Student: How does an antibody grip a mostly helical surface where greasy side chains lie among serines and glutamates? It must cover the hydrocarbon without leaving polar groups stranded. That is the problem posed by this carrier domain-containing protein from Actinomycetes.

The target sequence, possibly one domain of the protein, is: MHAEDARAELRQQIFSLLTEVAGGVLENQTIEADTEFPETGMSSIEYLALIEKIETKLDVFIDLEENEDLTTVDKFCDYLLEQVPSA

The starting antibody Fv is: VH: EVQLVQSGAEVKKPGSSVKVSCKASGGSLTNIEISWVRQAPGQGLEWMGAIGLESGTANYAQKFQGRVTITADESTSTAYMELSSLRSEDTAVYYCARQFFFKLALHYWGQGTLVTVSS VL: NFMLTQPHSVSESPGKTVTISCTRSSGSHGRAGVQWYQQRPGSAPTTVIYENNKRPSGVPDRFSGSIDSSSNSASLTISGLKTEDEADYYCQSVDFSANALVFGGGTKLTVL

Backbone model:
Amino acid sequence: MHAEDARAELRQQIFSLLTEVAGGVLENQTIEADTEFPETGMSSIEYLALIEKIETKLDVFIDLEENEDLTTVDKFCDYLLEQVPSA
Amino acid sequence: EVQLVQSGAEVKKPGSSVKVSCKASGGSLTNIEISWVRQAPGQGLEWMGAIGLESGTANYAQKFQGRVTITADESTSTAYMELSSLRSEDTAVYYCARQFFFKLALHYWGQGTLVTVSS
Amino acid sequence: NFMLTQPHSVSESPGKTVTISCTRSSGSHGRAGVQWYQQRPGSAPTTVIYENNKRPSGVPDRFSGSIDSSSNSASLTISGLKTEDEADYYCQSVDFSANALVFGGGTKLTVL
């Protein structure tokens, strides 16, 4: 499996979870992998819900004190590929 | 220094509306949210809703859905809360409070705005 | 939807220690943690504990917070009580499904 395939799969997982926590915010807009979450109208509550779902699905811990810049899908993918190697 | 300055006290009749302003200044003003919290005389704190200053997107407590409208003017860093169809039970001090996007603690509070609803 | 239950009042003498509980009726407090606010009469609330056990700058270290994940309970502990600690105290958690902040009913602390 190539690194780009693992990243693409992870990106899709993150988008799916994003839709679960912020579907109302995303309903009438297209979110790109580099779209900043604050600009979408996502609330801090929805962001923390996303964190919890990622941690549960991927069995990881995200230290928010050291990672306050995880504000796009791409940034999540970059961070998570370091924590959960793709094989 | 971080400050939240609210508009002055108001006396309103039942059935009318009130609009309270909250101007944020100081510190970083990027990625902040403004919450509105009210407190009736002798009662506890009650969260009404919040707004992201940059997005202008608000969310509301279910109890206030349909009666409260929260808006923002990013260019002046000001949030507004409008409560309609006022009743005597809406007599309260209305606070705005501020948090950064990734944080849920309301570290900075406005001075409060007393809204009195009486005939 | 859930409720946060606090004792309505607690009292204790100066120099002693008091613990104020905050119990969530269902679910756990989650990643948002529990915040604690102090409100003196006539004043806006101020944060004394955030994210379960952290103190903002300027809050004395005699204020501490803890969480017991097994019992859905959070606690604010104030040691070395002073008369200036006499205030109302509110805990706050998050209802993720309702996209809302939730406050406890508040606890009036009387110092002697």

Tutor: All structures and outcomes here are computed predictions, unconfirmed by experiment. H: and L: mark the binder's heavy and light chains, each numbered sequentially, and residues without a prefix belong to the target. Each step is compared with the best design so far, the reference.

Student: Does L:p.Leu101Ile, in CDR-L3, weaken binding?

Tutor: No, predicted binding looks unaffected. Leucine rests against target Ile45, whereas its isomer only grazes it, and H:Phe102 loses contact with target Thr71. Neither loss seems costly, and the reference stays.

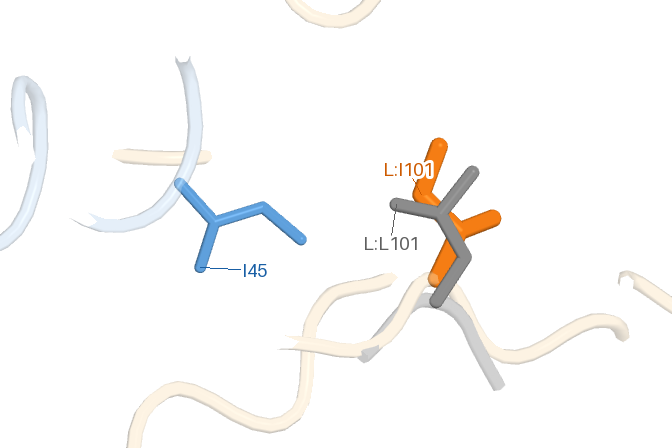
L:p.Leu101Ile beside target Ile45, with the old side chain gray, the new one orange and the target blue. The close-ups each come from a single predicted structure, whose polar contacts are dashed; the text goes by what most predictions agree on, which may be fewer bonds.

Student: Is L:p.Ala32Glu, in CDR-L1, expected to keep, gain or lose binding?

Tutor: It is expected to keep it. Alanine just brushes target Leu48, and glutamate finds no lasting partner. Neighbouring L:Arg31 loses its backbone hydrogen bond to target Glu52, apparently without penalty. Alanine remains.

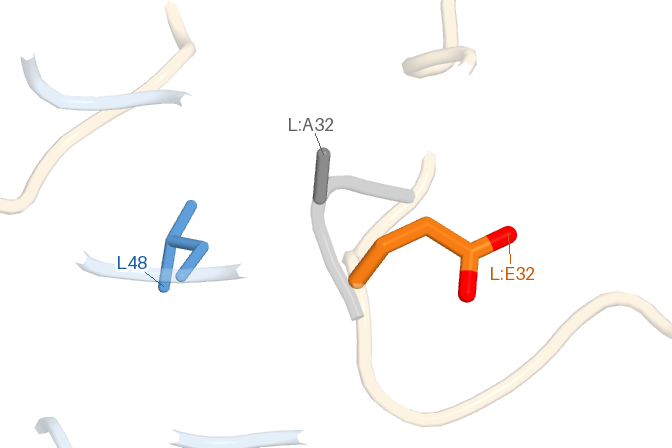
L:p.Ala32Glu with target Leu48.

Student: For H:p.Ser55Phe, in CDR-H2, which way does binding move?

Tutor: Neither way, in the prediction. Serine skims target Pro38, Glu39 and Gly41, while the ring lies against Pro38 and Glu39. Closer contact brings no evident benefit, so serine stays.

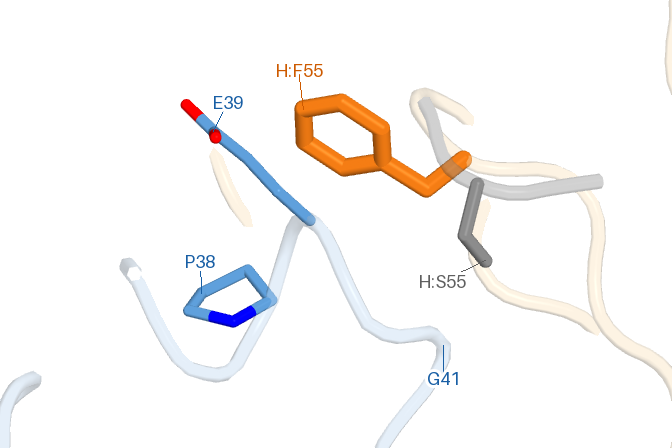
H:p.Ser55Phe with target Pro38, Glu39 and Gly41.

Student: So if I introduce L:p.Ala100Trp in CDR-L3, does binding go down?

Tutor: Yes, predicted binding drops. Both residues scarcely reach target Ile45, but contacts change elsewhere. H:Phe100 gains a backbone hydrogen bond to target Ser44, while H:Phe102 leaves Thr71, H:Lys103 loses its salt bridge to Glu68, and L:Arg31 leaves Leu64. The bulky indole may displace the surrounding loops. It is not carried forward.

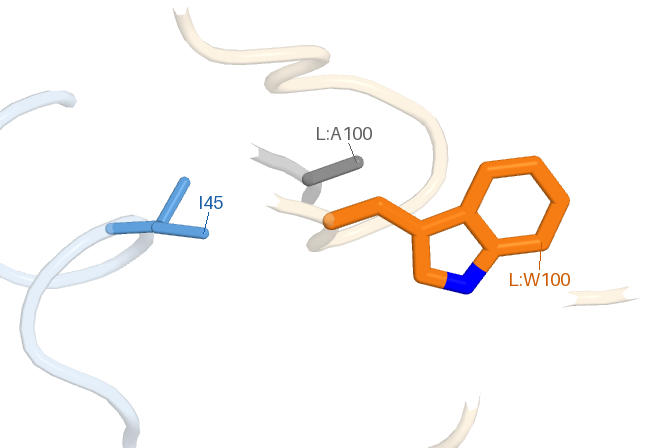
L:p.Ala100Trp with target Ile45.

Student: Does L:p.Arg31Phe, in CDR-L1, weaken binding?

Tutor: No, modelled binding is about the same. Arginine lies along target Ile51, Glu52, Glu55 and Leu64, forms a salt bridge with Glu55, and hydrogen-bonds to Glu52 and the Ile62 backbone. Phenylalanine gives up those polar bonds and settles against Leu48, Ile51 and Glu52. The bridge from H:Lys103 to target Glu68 also goes. Aromatic packing perhaps compensates, but the reference keeps arginine.

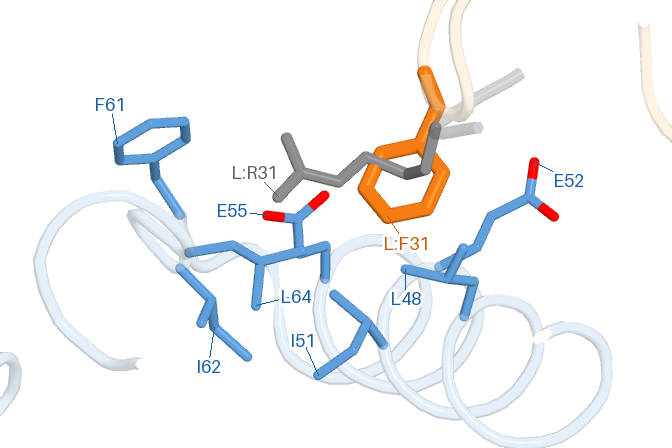
L:p.Arg31Phe with target residues including Leu48, Ile51, Glu52 and Glu55.

Student: Should H:p.Asn59Ser, in CDR-H2, keep, gain or lose binding?

Tutor: It is predicted to keep it. Neither residue makes a persistent target contact here, so shortening this neutral side chain probably sacrifices little. Asparagine stays.

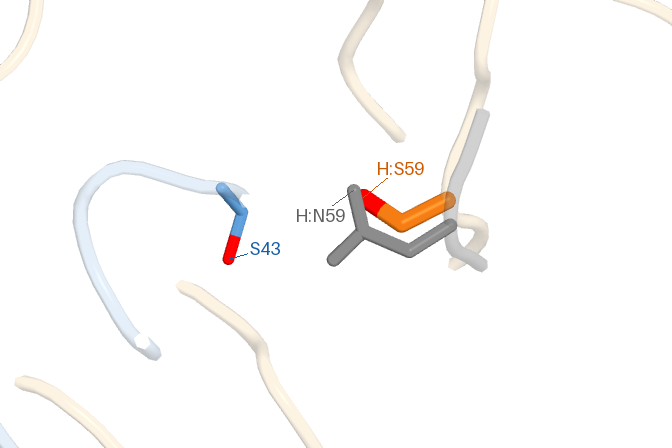
H:p.Asn59Ser with target Ser43.

Student: For L:p.Asp95Trp, in CDR-L3, what is the direction of any change?

Tutor: There is no clear change in computed binding. Aspartate only grazes target Ile45, and tryptophan makes no stable contact. A large hydrophobic group presumably offers little unless it reaches the target. The reference is unchanged.

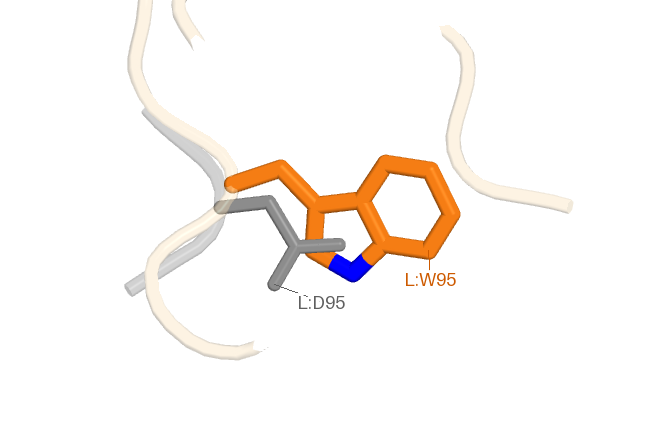
L:p.Asp95Trp, with no target residue near enough to be drawn.

Student: If I introduce L:p.Phe96His next door, does binding go down?

Tutor: No, it is predicted to hold steady. Histidine covers target Ile45, Leu48 and Ala49 as phenylalanine does, and adds a hydrogen bond to the Ile45 backbone. Either flat ring seems to suit this helix face. Phenylalanine remains.

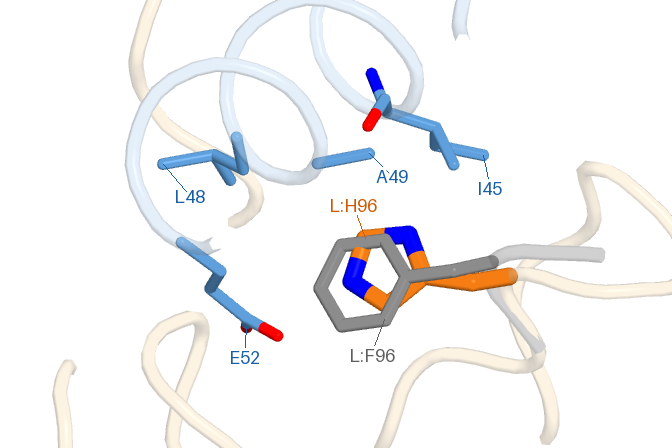
L:p.Phe96His with target Ile45, Leu48, Ala49 and Glu52.

Student: Does H:p.Phe100Glu, in CDR-H3, weaken binding?

Tutor: No, it strengthens predicted binding, and this variant becomes the reference. Both residues make only glancing contact with target Ser44, so the contacts do not explain the gain. An effect on loop shape is possible, but that is conjecture.

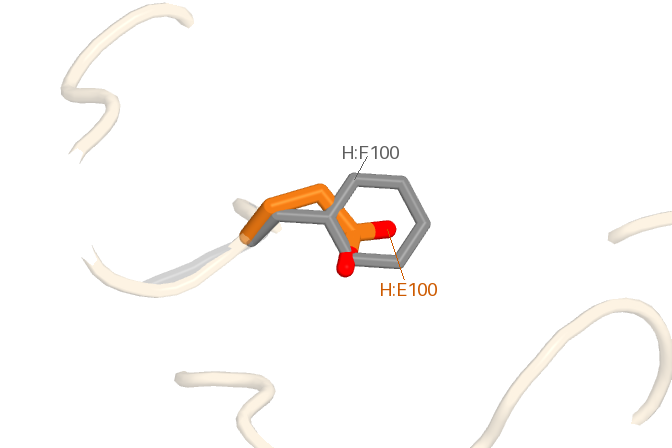
H:p.Phe100Glu, with no target residue near enough to be drawn.

Student: Is L:p.Ala100Met expected to keep, gain or lose binding?

Tutor: It is expected to keep it. Methionine, like alanine, merely brushes target Ile45. Its flexible chain may fit into CDR-L3 where the rigid bulk of tryptophan is disruptive. Alanine stays.

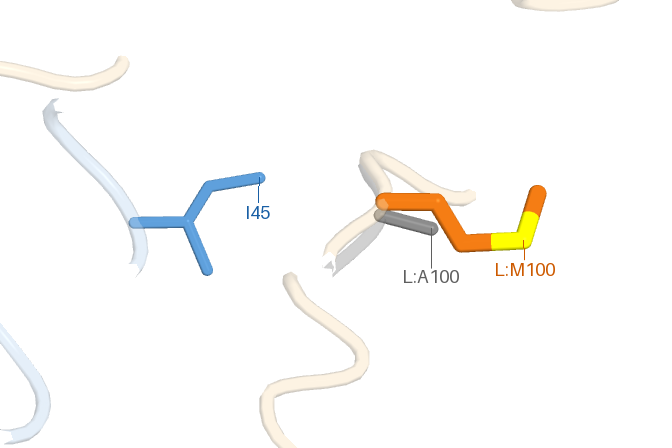
L:p.Ala100Met with target Ile45.

Student: For L:p.Arg31Lys, which way does binding move?

Tutor: Predicted binding stays level. Lysine preserves arginine's packing along target Ile51, Glu52, Glu55 and Leu64, the Glu55 salt bridge and the hydrogen bond to the Ile62 backbone. Its own backbone bonds to Glu52, which L:Phe96 now also contacts. Either long, positive side chain appears to suit this acidic patch, and arginine is retained.

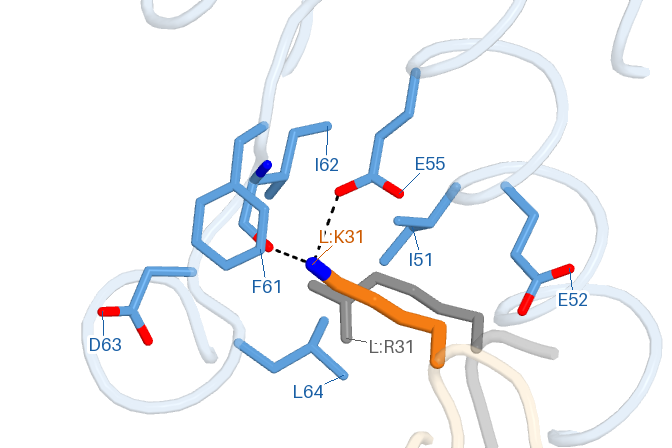
L:p.Arg31Lys with target residues including Ile51, Glu52, Glu55, Ile62 and Leu64.

Student: So with H:p.Ser55Leu, does binding go down?

Tutor: Yes, modelled binding drops. Serine lightly touches target Pro38 and Gly41. Leucine grazes only Gly41, and H:Thr57 loses its packing there. Size alone is an unlikely cause, since phenylalanine is tolerated in the starting design. Leucine's branched shape may fit this edge poorly, and serine stays.

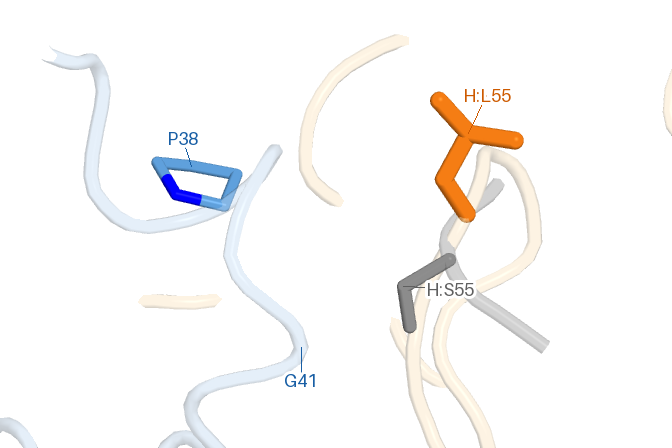
H:p.Ser55Leu with target Pro38 and Gly41.

Student: Does H:p.Thr57Ala, also in CDR-H2, weaken binding?

Tutor: No, binding looks unaffected in the prediction. Alanine sits against target Gly41 just as threonine does, suggesting that this contact needs no hydroxyl. The reference keeps threonine.

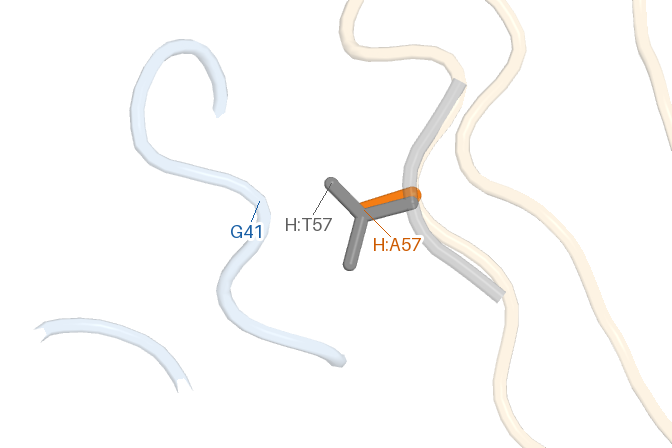
H:p.Thr57Ala with target Gly41.

Student: Should H:p.Asn59Glu keep, gain or lose binding?

Tutor: It is predicted to lose binding. In this reference, asparagine lies at the fringe of target Ser43 and Ile45. So does glutamate, but L:Leu101 loses its packing against Ile45. Loosening that contact costs nothing evident with L:p.Leu101Ile, so it may not be the cause. As neutral serine is tolerated at this position, the added charge or length may be unwelcome near an acidic target. Asparagine remains.

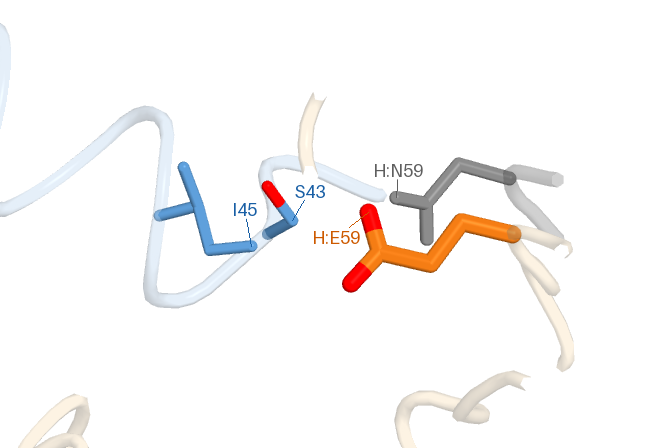
H:p.Asn59Glu with target Ser43 and Ile45.

Student: For H:p.Phe102Gly, in CDR-H3, what is the direction of any change?

Tutor: Upward: predicted binding improves. The ring's contacts with target Tyr47 and Thr71 disappear, and the backbones of H:Gly102 and H:Glu100 now hydrogen-bond to target Ser44. L:Phe96 also gains contact with Glu52, while L:Arg31 leaves Ile51. Glycine allows backbone angles that other residues resist, which may let the loop close around the serine. This substitution joins H:p.Phe100Glu in the reference.

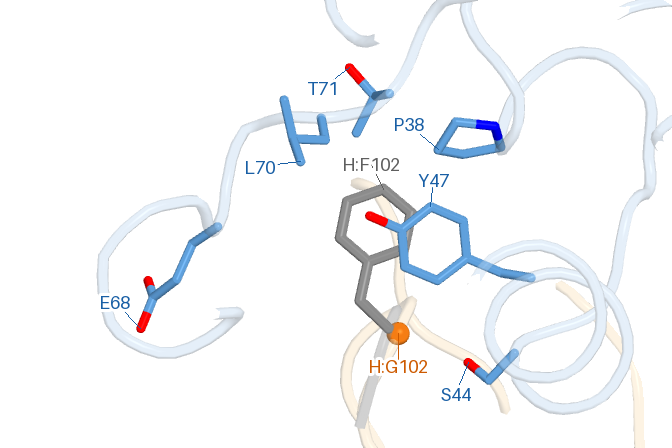
H:p.Phe102Gly with target residues including Ser44, Tyr47 and Thr71.

Student: And if I introduce L:p.Val94Ala in CDR-L3, does binding go down?

Tutor: No, computed binding goes up. Valine presses against target Ile45, which alanine hardly reaches. However, L:Asn99 gains packing and a hydrogen bond with target Glu46, and L:Arg31 regains Ile51. The smaller side chain may let the light-chain loops seat better. It is carried forward.

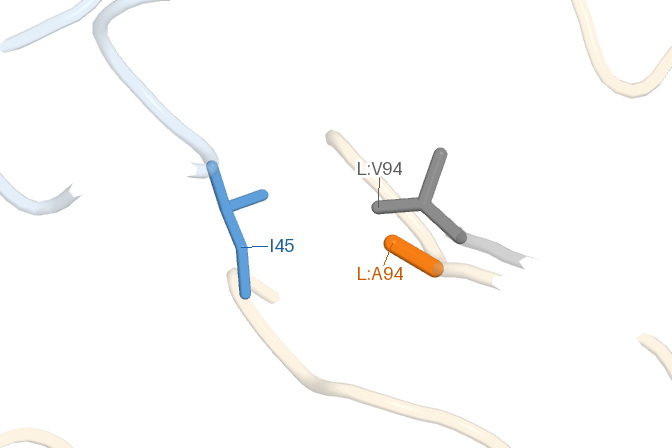
L:p.Val94Ala with target Ile45.

Student: Which design ranks best overall?

Tutor: The one combining H:p.Phe100Glu, H:p.Phe102Gly and L:p.Val94Ala. Its predicted binding is far better than that of the start, and its interface is modelled with confidence.

Its sequence is: VH: EVQLVQSGAEVKKPGSSVKVSCKASGGSLTNIEISWVRQAPGQGLEWMGAIGLESGTANYAQKFQGRVTITADESTSTAYMELSSLRSEDTAVYYCARQEFGKLALHYWGQGTLVTVSS VL: NFMLTQPHSVSESPGKTVTISCTRSSGSHGRAGVQWYQQRPGSAPTTVIYENNKRPSGVPDRFSGSIDSSSNSASLTISGLKTEDEADYYCQSADFSANALVFGGGTKLTVL

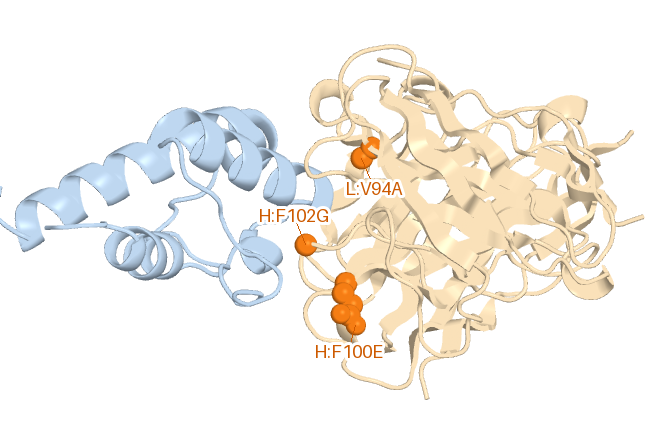
The whole final complex, with the target pale blue, the binder pale orange and side chains that differ from the start as orange spheres.

Student: What does this target want from a binder?

Tutor: The predictions favor hydrogen bonds around target Ser44, surrounded by hydrophobic packing. H:Glu33 and the backbones of H:Glu100 and H:Gly102 bond to that serine, while L:Asn99 bonds to Ser43 and Glu46. H:Phe101 covers target Phe37, Pro38, Met42 and Tyr47, and H:Leu104, L:Phe96 and L:Leu101 gather around Ile45. The roles of H:Glu33, H:Phe101, H:Leu104 and L:Asn99 rest on modelled contacts alone, as does the salt bridge from L:Lys54 to target Glu65, because no step varies them.

The predictions prefer glutamate to phenylalanine at H:100, glycine at H:102 and alanine at L:94. They accept phenylalanine or histidine at L:96, and either a long positive side chain or phenylalanine at L:31. They disfavor tryptophan at L:100, leucine at H:55 and glutamate at H:59. Added bulk at the margins earns nothing in this series, whereas smaller residues at H:102 and L:94 appear to give the loops room to make polar contacts.